Reading the interface of a minibinder against a TetR-family regulator

The starting design is a 67-residue minibinder that lays two helices against a mostly helical surface of its target, a putative TetR-family transcriptional regulator from Gammaproteobacteria. All structures and binding effects here are computed, not measured.

Target sequence: MATTRDLLVDTMKQLLWERGYDATSPNHVLERSGVGKGSFYHHFKSKKDLAVAAMEARADDLIAEFDSLISQSSGDWFDKVCAYLQLPRHALKGCRMGRIVQDPSVGDDQLLAPLDRYFSTMHQRFSGIYQEAQRQDKLAKTIPAEALATLTLSVIQGGFVVGKATSQDQIVDETSGSFMTLLESLKRH

Starting design: DDDDDDDEDEDRREKRKRIIKQWFRSLIKVLAAILQDLKKDDDDPEEVRAIKKFIKGVFRRYDRFMN

Predicted structure:
């Protein structure tokens, strides 16, 4: 059963993607959710507290989706990483975290914490995949796993920053493709 | 009287160009750090060649984008 708190969080997740943090007011949340003002402030002290909760929930969703994809993917480290890199950008919810980064107010430590947790966790996830592949001698040790994870996230960000119009942006598609070719070159047997 | 529409379209185009440029610069910084580490050790020429090919591709696309 969805709670009032869950409804507020889900509403804010949508508004953060649609409007960004600065352009979203508590009244926008009340209008969209149908929740009363008193009930809103019973659950959250401010727009910022609600936004932090929404960003944390989005981060959890995205991390769970990554973990699910990796666990369901057959094959080795290369197959798993490439399966993630090839997901349609429209289907990737990660761009919603990037939307919030564009707002001037996001320099606040409270708002940055969910973003930092998300990107640090994803870095740990990719580092873990690469470290295990290197331990098994299935991936060359030429590049440290952590550096390869940083590079992977950097390549992925290109798809997020240009949005769904990247189908017309050969630069991002060519960079992703050549990165997958690089990863293939680093395979060991 | 929509002269502001031309300015807004130019602003959006400049924002998109700035974002893509920042992305390339971030990517290039990561690649430069990797390349420096490779020069410290005796490396497999095949793997180093593959990394350098990827780097060259990134620079070529960046030059194309900026021109």
């Amino acid at each position: 059963m969805a709670t009032t708190r869950d409804l507020l969080v889900d509403t804010m997740k949508q508004l953060l993607w649609e409007r960004g943090y600065d352009a979203t007011s508590p009244n926008h949340v009340l209008e969209r959710s149908g929740v009363g003002k008193g009930s809103f402030y019973h659950h959250f002290k401010s727009k910022k507290d609600l936004a932090v909760a929404a960003m944390e929930a989005r981060a959890d969703d995205l991390i769970a989706e990554f973990d699910s994809l990796i666990s369901q993917s057959s094959g080795d480290w290369f197959d798993k990483v490439c399966a993630y890199l090839q997901l349609p950008r429209h289907a990737l919810k990660g761009c919603r975290m990037g939307r919030i980064v564009q707002d001037p107010s996001v320099g606040d430590d409270q708002l940055l914490a969910p973003l930092d947790r998300y990107f640090s966790t994803m870095h740990q996830r990719f580092s873990g995949i690469y470290q295990e592949a290197q331990r098994q001698d299935k991936l060359a040790k030429t590049i440290p796993a952590e550096a390869l994870a940083t590079l992977t996230l950097s390549v992925i960000q290109g798809g997020f920053v240009v949005g769904k119009a990247t189908s017309q942006d050969q630069i991002v598609d060519e960079t992703s493709g050549s990165f997958m070719t690089l990863l293939e070159s680093l395979k060991r047997h | 009287d929509d002269d502001d529409d031309d300015d807004e379209d130019e602003d959006r185009r400049e924002k998109r160009k700035r974002i893509i440029k920042q992305w390339f610069r971030s990517l290039i910084k990561v690649l430069a750090a990797i390349l420096q580490d490779l020069k410290k050790d005796d490396d497999d020429p095949e793997e180093v060649r593959a990394i350098k090919k990827f780097i060259k591709g990134v620079f070529r696309r960046y030059d194309r984008f900026m021109n």

Below, residues numbered up to 67 are the binder's, and those above 100 are the target's. On the first helix, W23 lies against Q157, G158, V172 and T175 and hydrogen bonds to the backbone of S154. I19, I20 and F24 meet V161, V162 and I171 respectively, while V30, L31 and I34 gather around L151. On the second helix, F54 sits among L151, S178, F179 and L182, and R61 hydrogen bonds to T175 and S178. Salt bridges join E47 to R188 and R64 to E174.

Each step makes substitutions in the baseline, the best design so far, and is compared with it.

Q: How do V30I, A50V and F65W affect the binder's affinity for the target?

A: Predicted affinity decreases sharply. In the baseline, V30 rests on T150 and L151, A50 grazes L182 and S185, and F65 covers I171. The variant has no reliable placement on the target. All three side chains grow, so crowding is plausible, though none can be singled out.

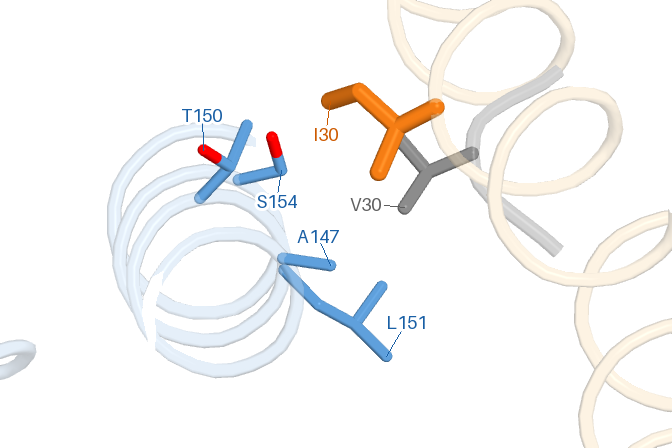
V30I, with the old side chain gray, the new one orange, and target residues A147, T150, L151 and S154 blue. Only one of the repeated predictions is pictured each time, with dashes for its possible hydrogen bonds; the text counts only contacts that most of the models share.

Q: Would W23I, I51L and R61Y be worth keeping?

A: No, predicted binding declines steeply, and no dependable pose emerges. Isoleucine cannot reproduce the broad ring of W23 or its hydrogen bond to S154, and tyrosine lacks the flexible, charged arm that R61 lays beside E174. Either change could matter, as could reshaping I51 against I143 and L182.

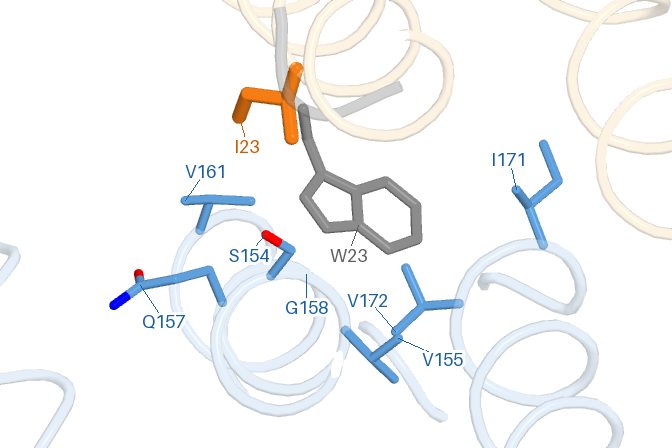
W23I, overlaid on the baseline pose, near target residues S154, G158 and V172.

Q: What is the effect of W23L and S26N on binding?

A: Negative, and strongly so in the prediction, which leaves the binder's position uncertain. S26 only brushes S154, so the likelier cause is the loss of W23. Leucine is hydrophobic too, but it is smaller and its side chain cannot donate a hydrogen bond.

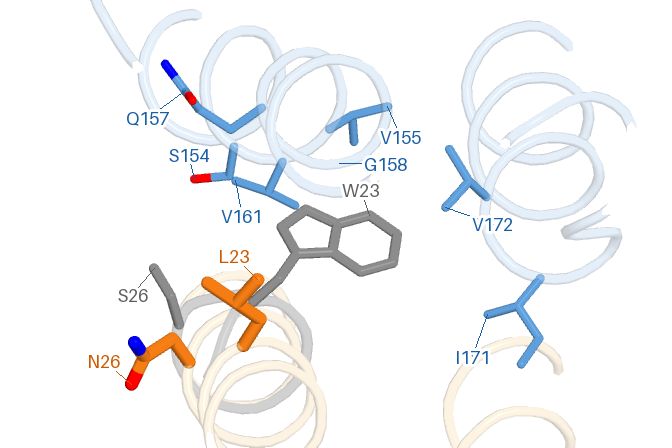
W23L and S26N, overlaid on the baseline pose, near target residues S154, Q157 and G158.

Q: What do W23S, L27R and F54L do to binding?

A: They are predicted to impair it severely, with no trustworthy pose. Each helix gives up a well-surrounded aromatic ring, and arginine brings a charge to where L27 lightly meets L151 and V155. Any of these could spoil a largely nonpolar fit.

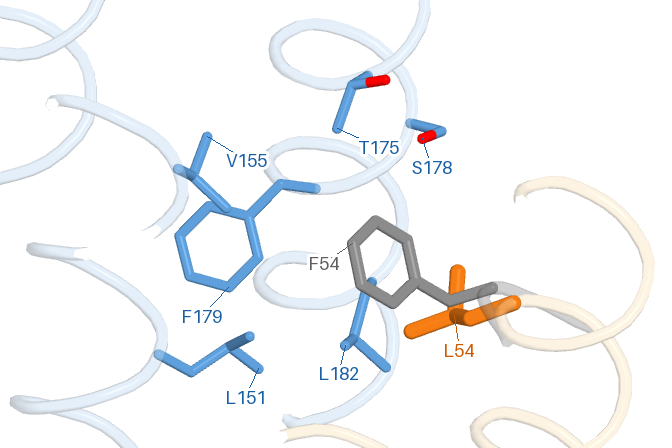
F54L, overlaid on the baseline pose, among target residues L151, F179 and L182.

Q: Imagine a binder that differs from the baseline only by I19V and I51L. How would its affinity compare?

A: Its predicted affinity is much lower. L51 keeps the contacts with I143 and L182, but the binder shifts. V19 meets Q102 where I19 met V161, and W23 loses both V172 and its hydrogen bond to S154. Even conservative substitutions, it seems, can unseat a residue elsewhere.

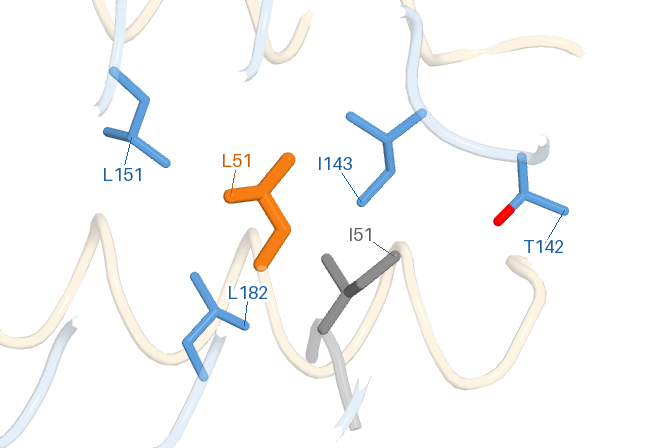
I51L beside target residues T142, I143, L151 and L182.

Q: What effect do F24Y and R64Y have on affinity?

A: Computed affinity decreases greatly. Y64 cannot keep the salt bridge to E174 and finds no lasting partner, while Y24 lies on V162 instead of I171. The binder moves, drawing W23 away from V172 and T175. New contacts from I20 to A165 and from F65 to T166 apparently do not compensate.

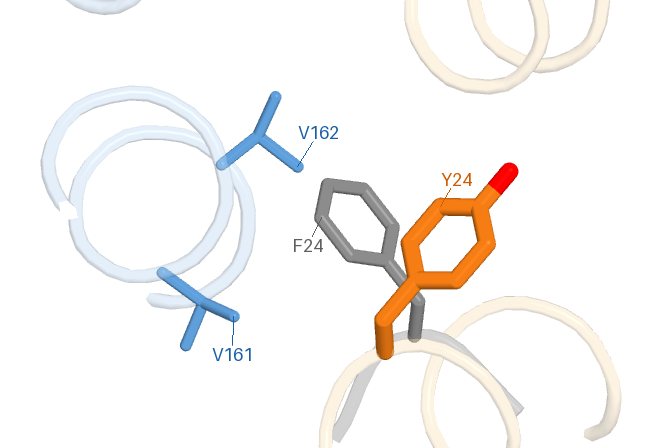
F24Y near target residues V161 and V162, with the old binder overlaid on the new pose.

Q: If E8S and I34L were adopted, would they be worth keeping?

A: Yes, predicted binding improves, and both enter the baseline. The contacts do not explain why. Position 8 has no stable contact before or after, and L34 only skims I143, A147 and L151, where I34 sat firmly on I143 and L151. F54 also loses L151, and R61 its hydrogen bond to S178.

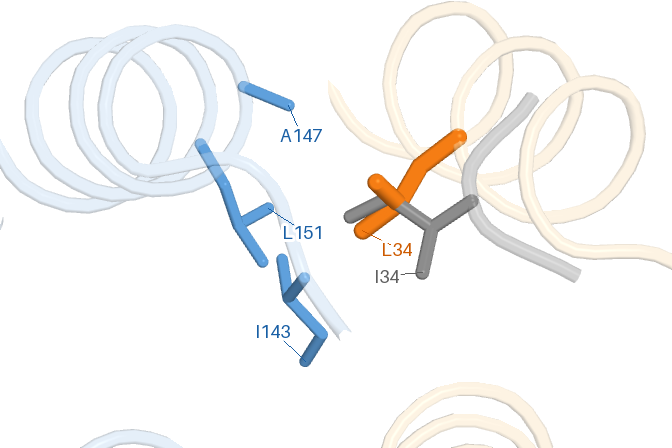
I34L beside target residues I143, A147 and L151.

Q: How do S26L, L31A and D43A affect binding?

A: Positively, by prediction, and all three are carried forward. L26 rests against S154, where serine had no lasting contact. The smaller A31 still reaches L151, and A43 removes a loop charge and grazes T142. L34 now settles onto P144 and A147, and I20 reaches Q168, although the second helix sheds some contacts. The first helix may be seating more closely, but no single substitution can be credited.

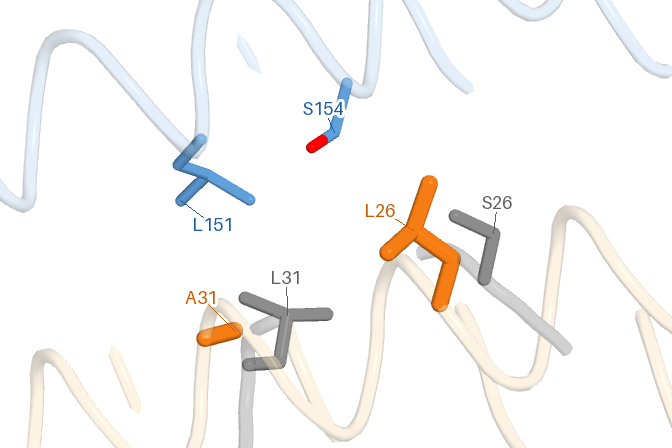
L31A and S26L with target residues L151 and S154.

Q: What happens to binding with I20F, L27F and L34H?

A: Modelled binding is badly impaired, and the variant cannot be placed with confidence. In the baseline, I20 meets V162 and Q168, L27 meets S154 and V155, and L34 fits against P144, A147 and L148. Rigid rings may fit poorly here, and histidine adds polarity to a nonpolar patch.

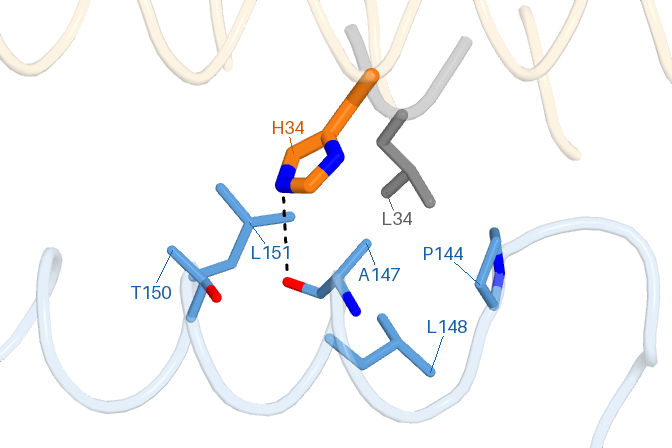
L34H among target residues P144, A147, L148 and L151.

Q: Suppose only I20V, L26F and V30D are changed. How would affinity compare?

A: Predicted affinity is roughly unchanged, so the baseline stays. V20 has a lighter hold on V162 than I20 did, and F26 loses the contact with S154. D30 keeps valine's contacts with T150 and L151 and adds a hydrogen bond to S154, which may be why a charge is tolerated there. Gains and losses could be cancelling.

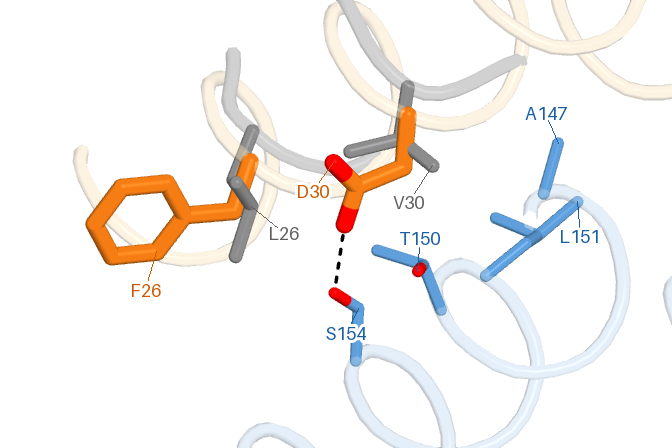
V30D and L26F near target residues T150, L151 and S154.

Q: How does affinity respond to I20Y, L26Y and F54H?

A: It is predicted to decrease sharply, and no clear pose remains. F54 lies among L151, S178, F179 and L182, a mostly hydrophobic setting that probably suits the smaller, polar histidine poorly. The bulky tyrosines, replacing side chains that meet V162 and S154, may also contribute.

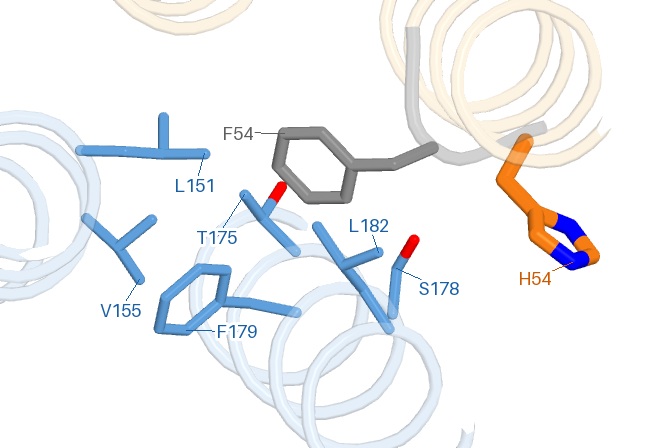
F54H, overlaid on the baseline pose, among target residues L151, S178, F179 and L182.

Q: Are L34I and R61N worth adopting?

A: No, predicted binding declines. Isoleucine at 34 keeps A147 but exchanges P144 and L148 for L151, which A31 no longer reaches. R61 lay along E174 and hydrogen bonded to T175, whereas N61 only brushes them. Asparagine is plausibly too short for the job, though the two effects cannot be separated.

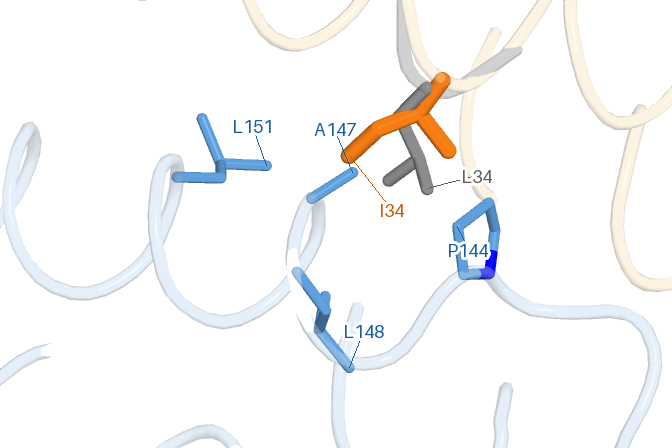
L34I beside target residues P144, A147, L148 and L151.

Q: What is the effect of L38R, F54S and F65V?

A: Negative, by a wide predicted margin, with the pose unresolved. Serine would leave most of the space beside F179 and L182 empty, valine offers I171 less surface, and arginine puts a charge where L38 meets T142 and I143. Lost hydrophobic packing is a reasonable inference.

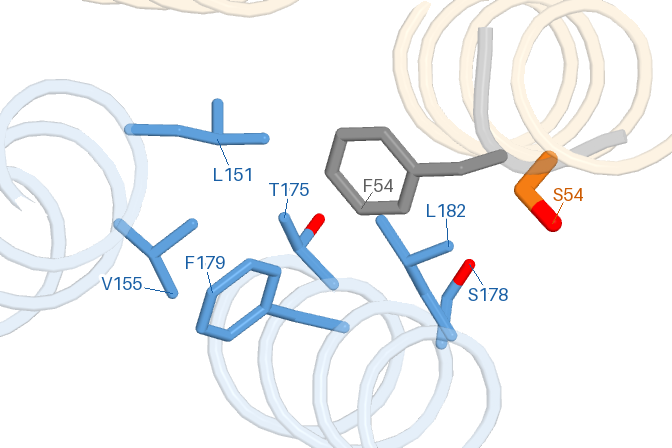
F54S, overlaid on the baseline pose, among target residues L151, F179 and L182.

Q: What do L27M, A43L and F65L do to binding?

A: They impair it heavily in the prediction, and no convincing placement is found. L27 had met S154 and V155, A43 had grazed T142, and F65 had covered I171. All three stay nonpolar, which suggests that size and shape matter beyond hydrophobicity.

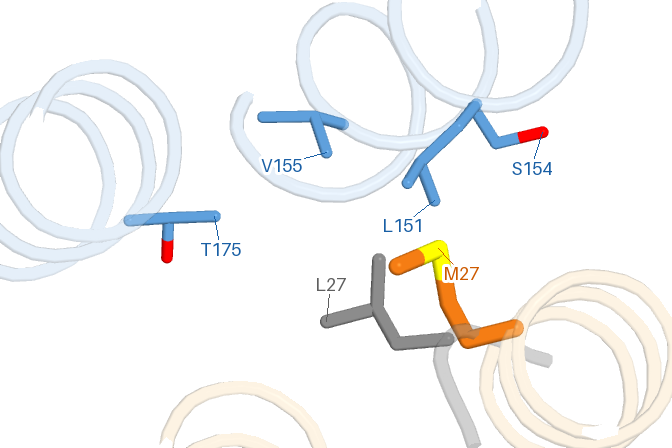
L27M near target residues L151, S154, V155 and T175.

Q: Picture the baseline with L38M, D41N and I55L. How would its affinity compare?

A: Predicted affinity is higher, and this becomes the baseline. N41 keeps aspartate's contact with T142 and adds a hydrogen bond to its backbone, perhaps because an amide can donate where a carboxylate only accepts. M38 holds I143 but gives up T142, and position 55 makes no stable contact either way. Farther off, W23 gains G159 and V162, and I19 also gains V162, so the benefit may be spread along the helix.

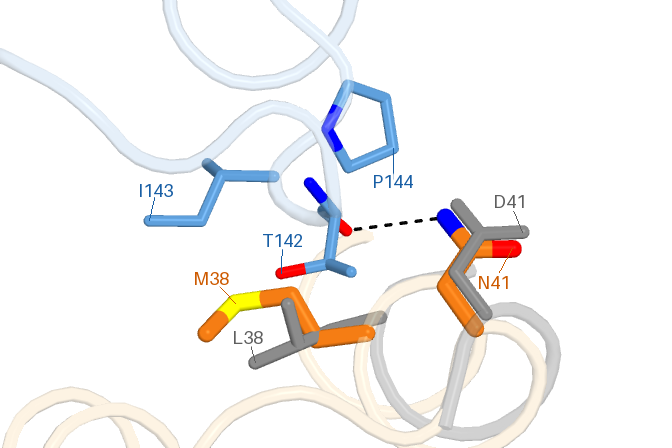
L38M and D41N beside target residues T142, I143 and P144.

Q: How do W23L, D44Q and R61S affect affinity?

A: Predicted affinity decreases greatly. W23 touched V155, G158, G159, V162, V172 and T175, but L23 keeps only G158 and lacks the hydrogen bond to S154. S61 hydrogen bonds to E174 but leaves T175, and Q44 loses a faint contact with R188. The missing tryptophan is probably a major cause.

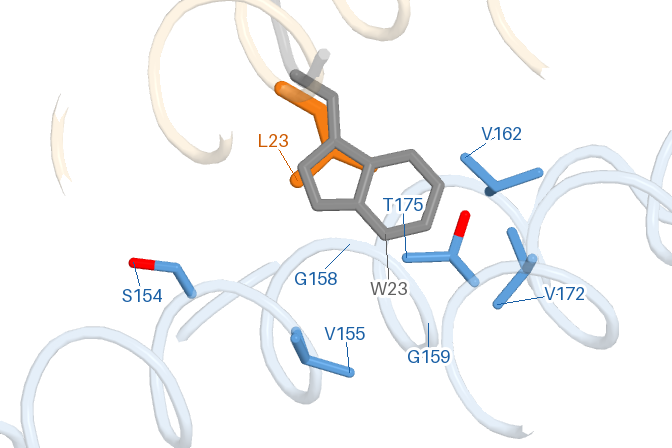
W23L among target residues S154, G158, G159, V162 and V172.

Q: Would it pay to keep I19W, N41H and A43L?

A: No, predicted binding declines steeply, and the pose is in doubt. Tryptophan may be too large for the place I19 occupies against V162 and A165. Histidine may not reproduce the bond from N41 to T142, and leucine adds bulk near that same target residue.

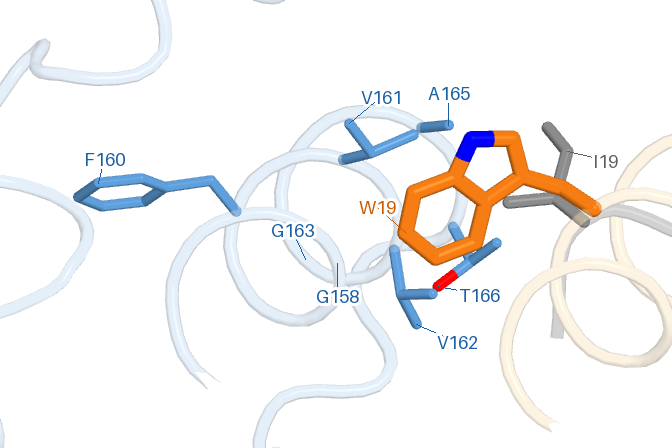
I19W, overlaid on the baseline pose, near target residues V161, V162 and A165.

Q: What is the effect of D37S, A43W and R61I?

A: Negative, with a large predicted loss and no reliable pose. Isoleucine cannot make the hydrogen bond from R61 to T175. Shortening D37, which rests on P144, or placing a large ring in the loop near T142 could add to the damage.

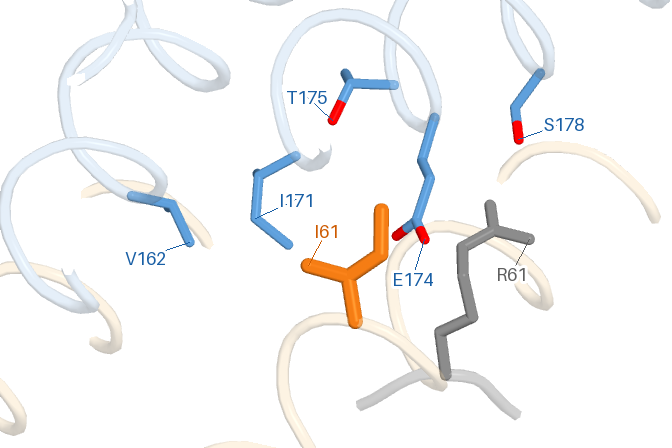
R61I near target residues I171, E174, T175 and S178.

The best design overall carries E8S, S26L, L31A, I34L, L38M, D41N, D43A and I55L. It is predicted to bind far better than the start, and its interface is modelled with confidence.

Final design: DDDDDDDSDEDRREKRKRIIKQWFRLLIKVAAALLQDMKKNDADPEEVRAIKKFLKGVFRRYDRFMN

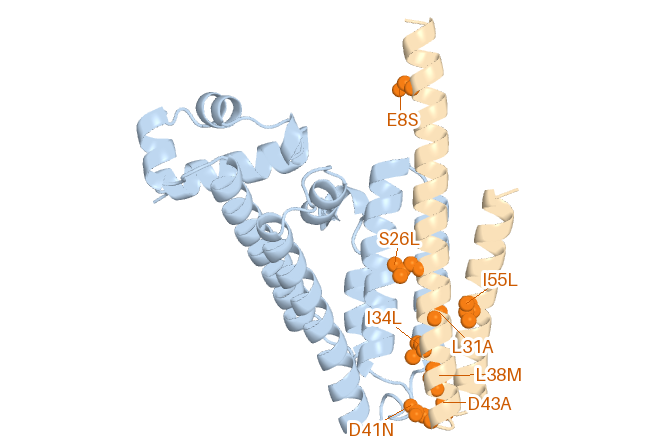
The final complex, with the target pale blue, the binder pale orange, and side chains that differ from the start as orange spheres.

The predictions favor a binder built around tryptophan at 23, lying over G158 and G159 and bonding to the S154 backbone, phenylalanine at 54 against L151, F179 and L182, and arginine at 61 reaching E174 and T175. Every step that replaces one of these fares worse, although always alongside other substitutions.

Around them, the predictions favor aliphatic side chains such as I19, L26, L27 and L34, a small alanine at 31, and phenylalanines at 24 and 65 on I171. Methionine at 38 and asparagine at 41 suit the target's loop at I143 and T142, while E47 and R64 supply salt bridges to R188 and E174. They argue against shrinking the central aromatic residues, putting polar groups at 34 or 54, and adding bulk at 19 or 43. Even a swap between similar hydrophobic residues needs checking for its effect on the whole pose.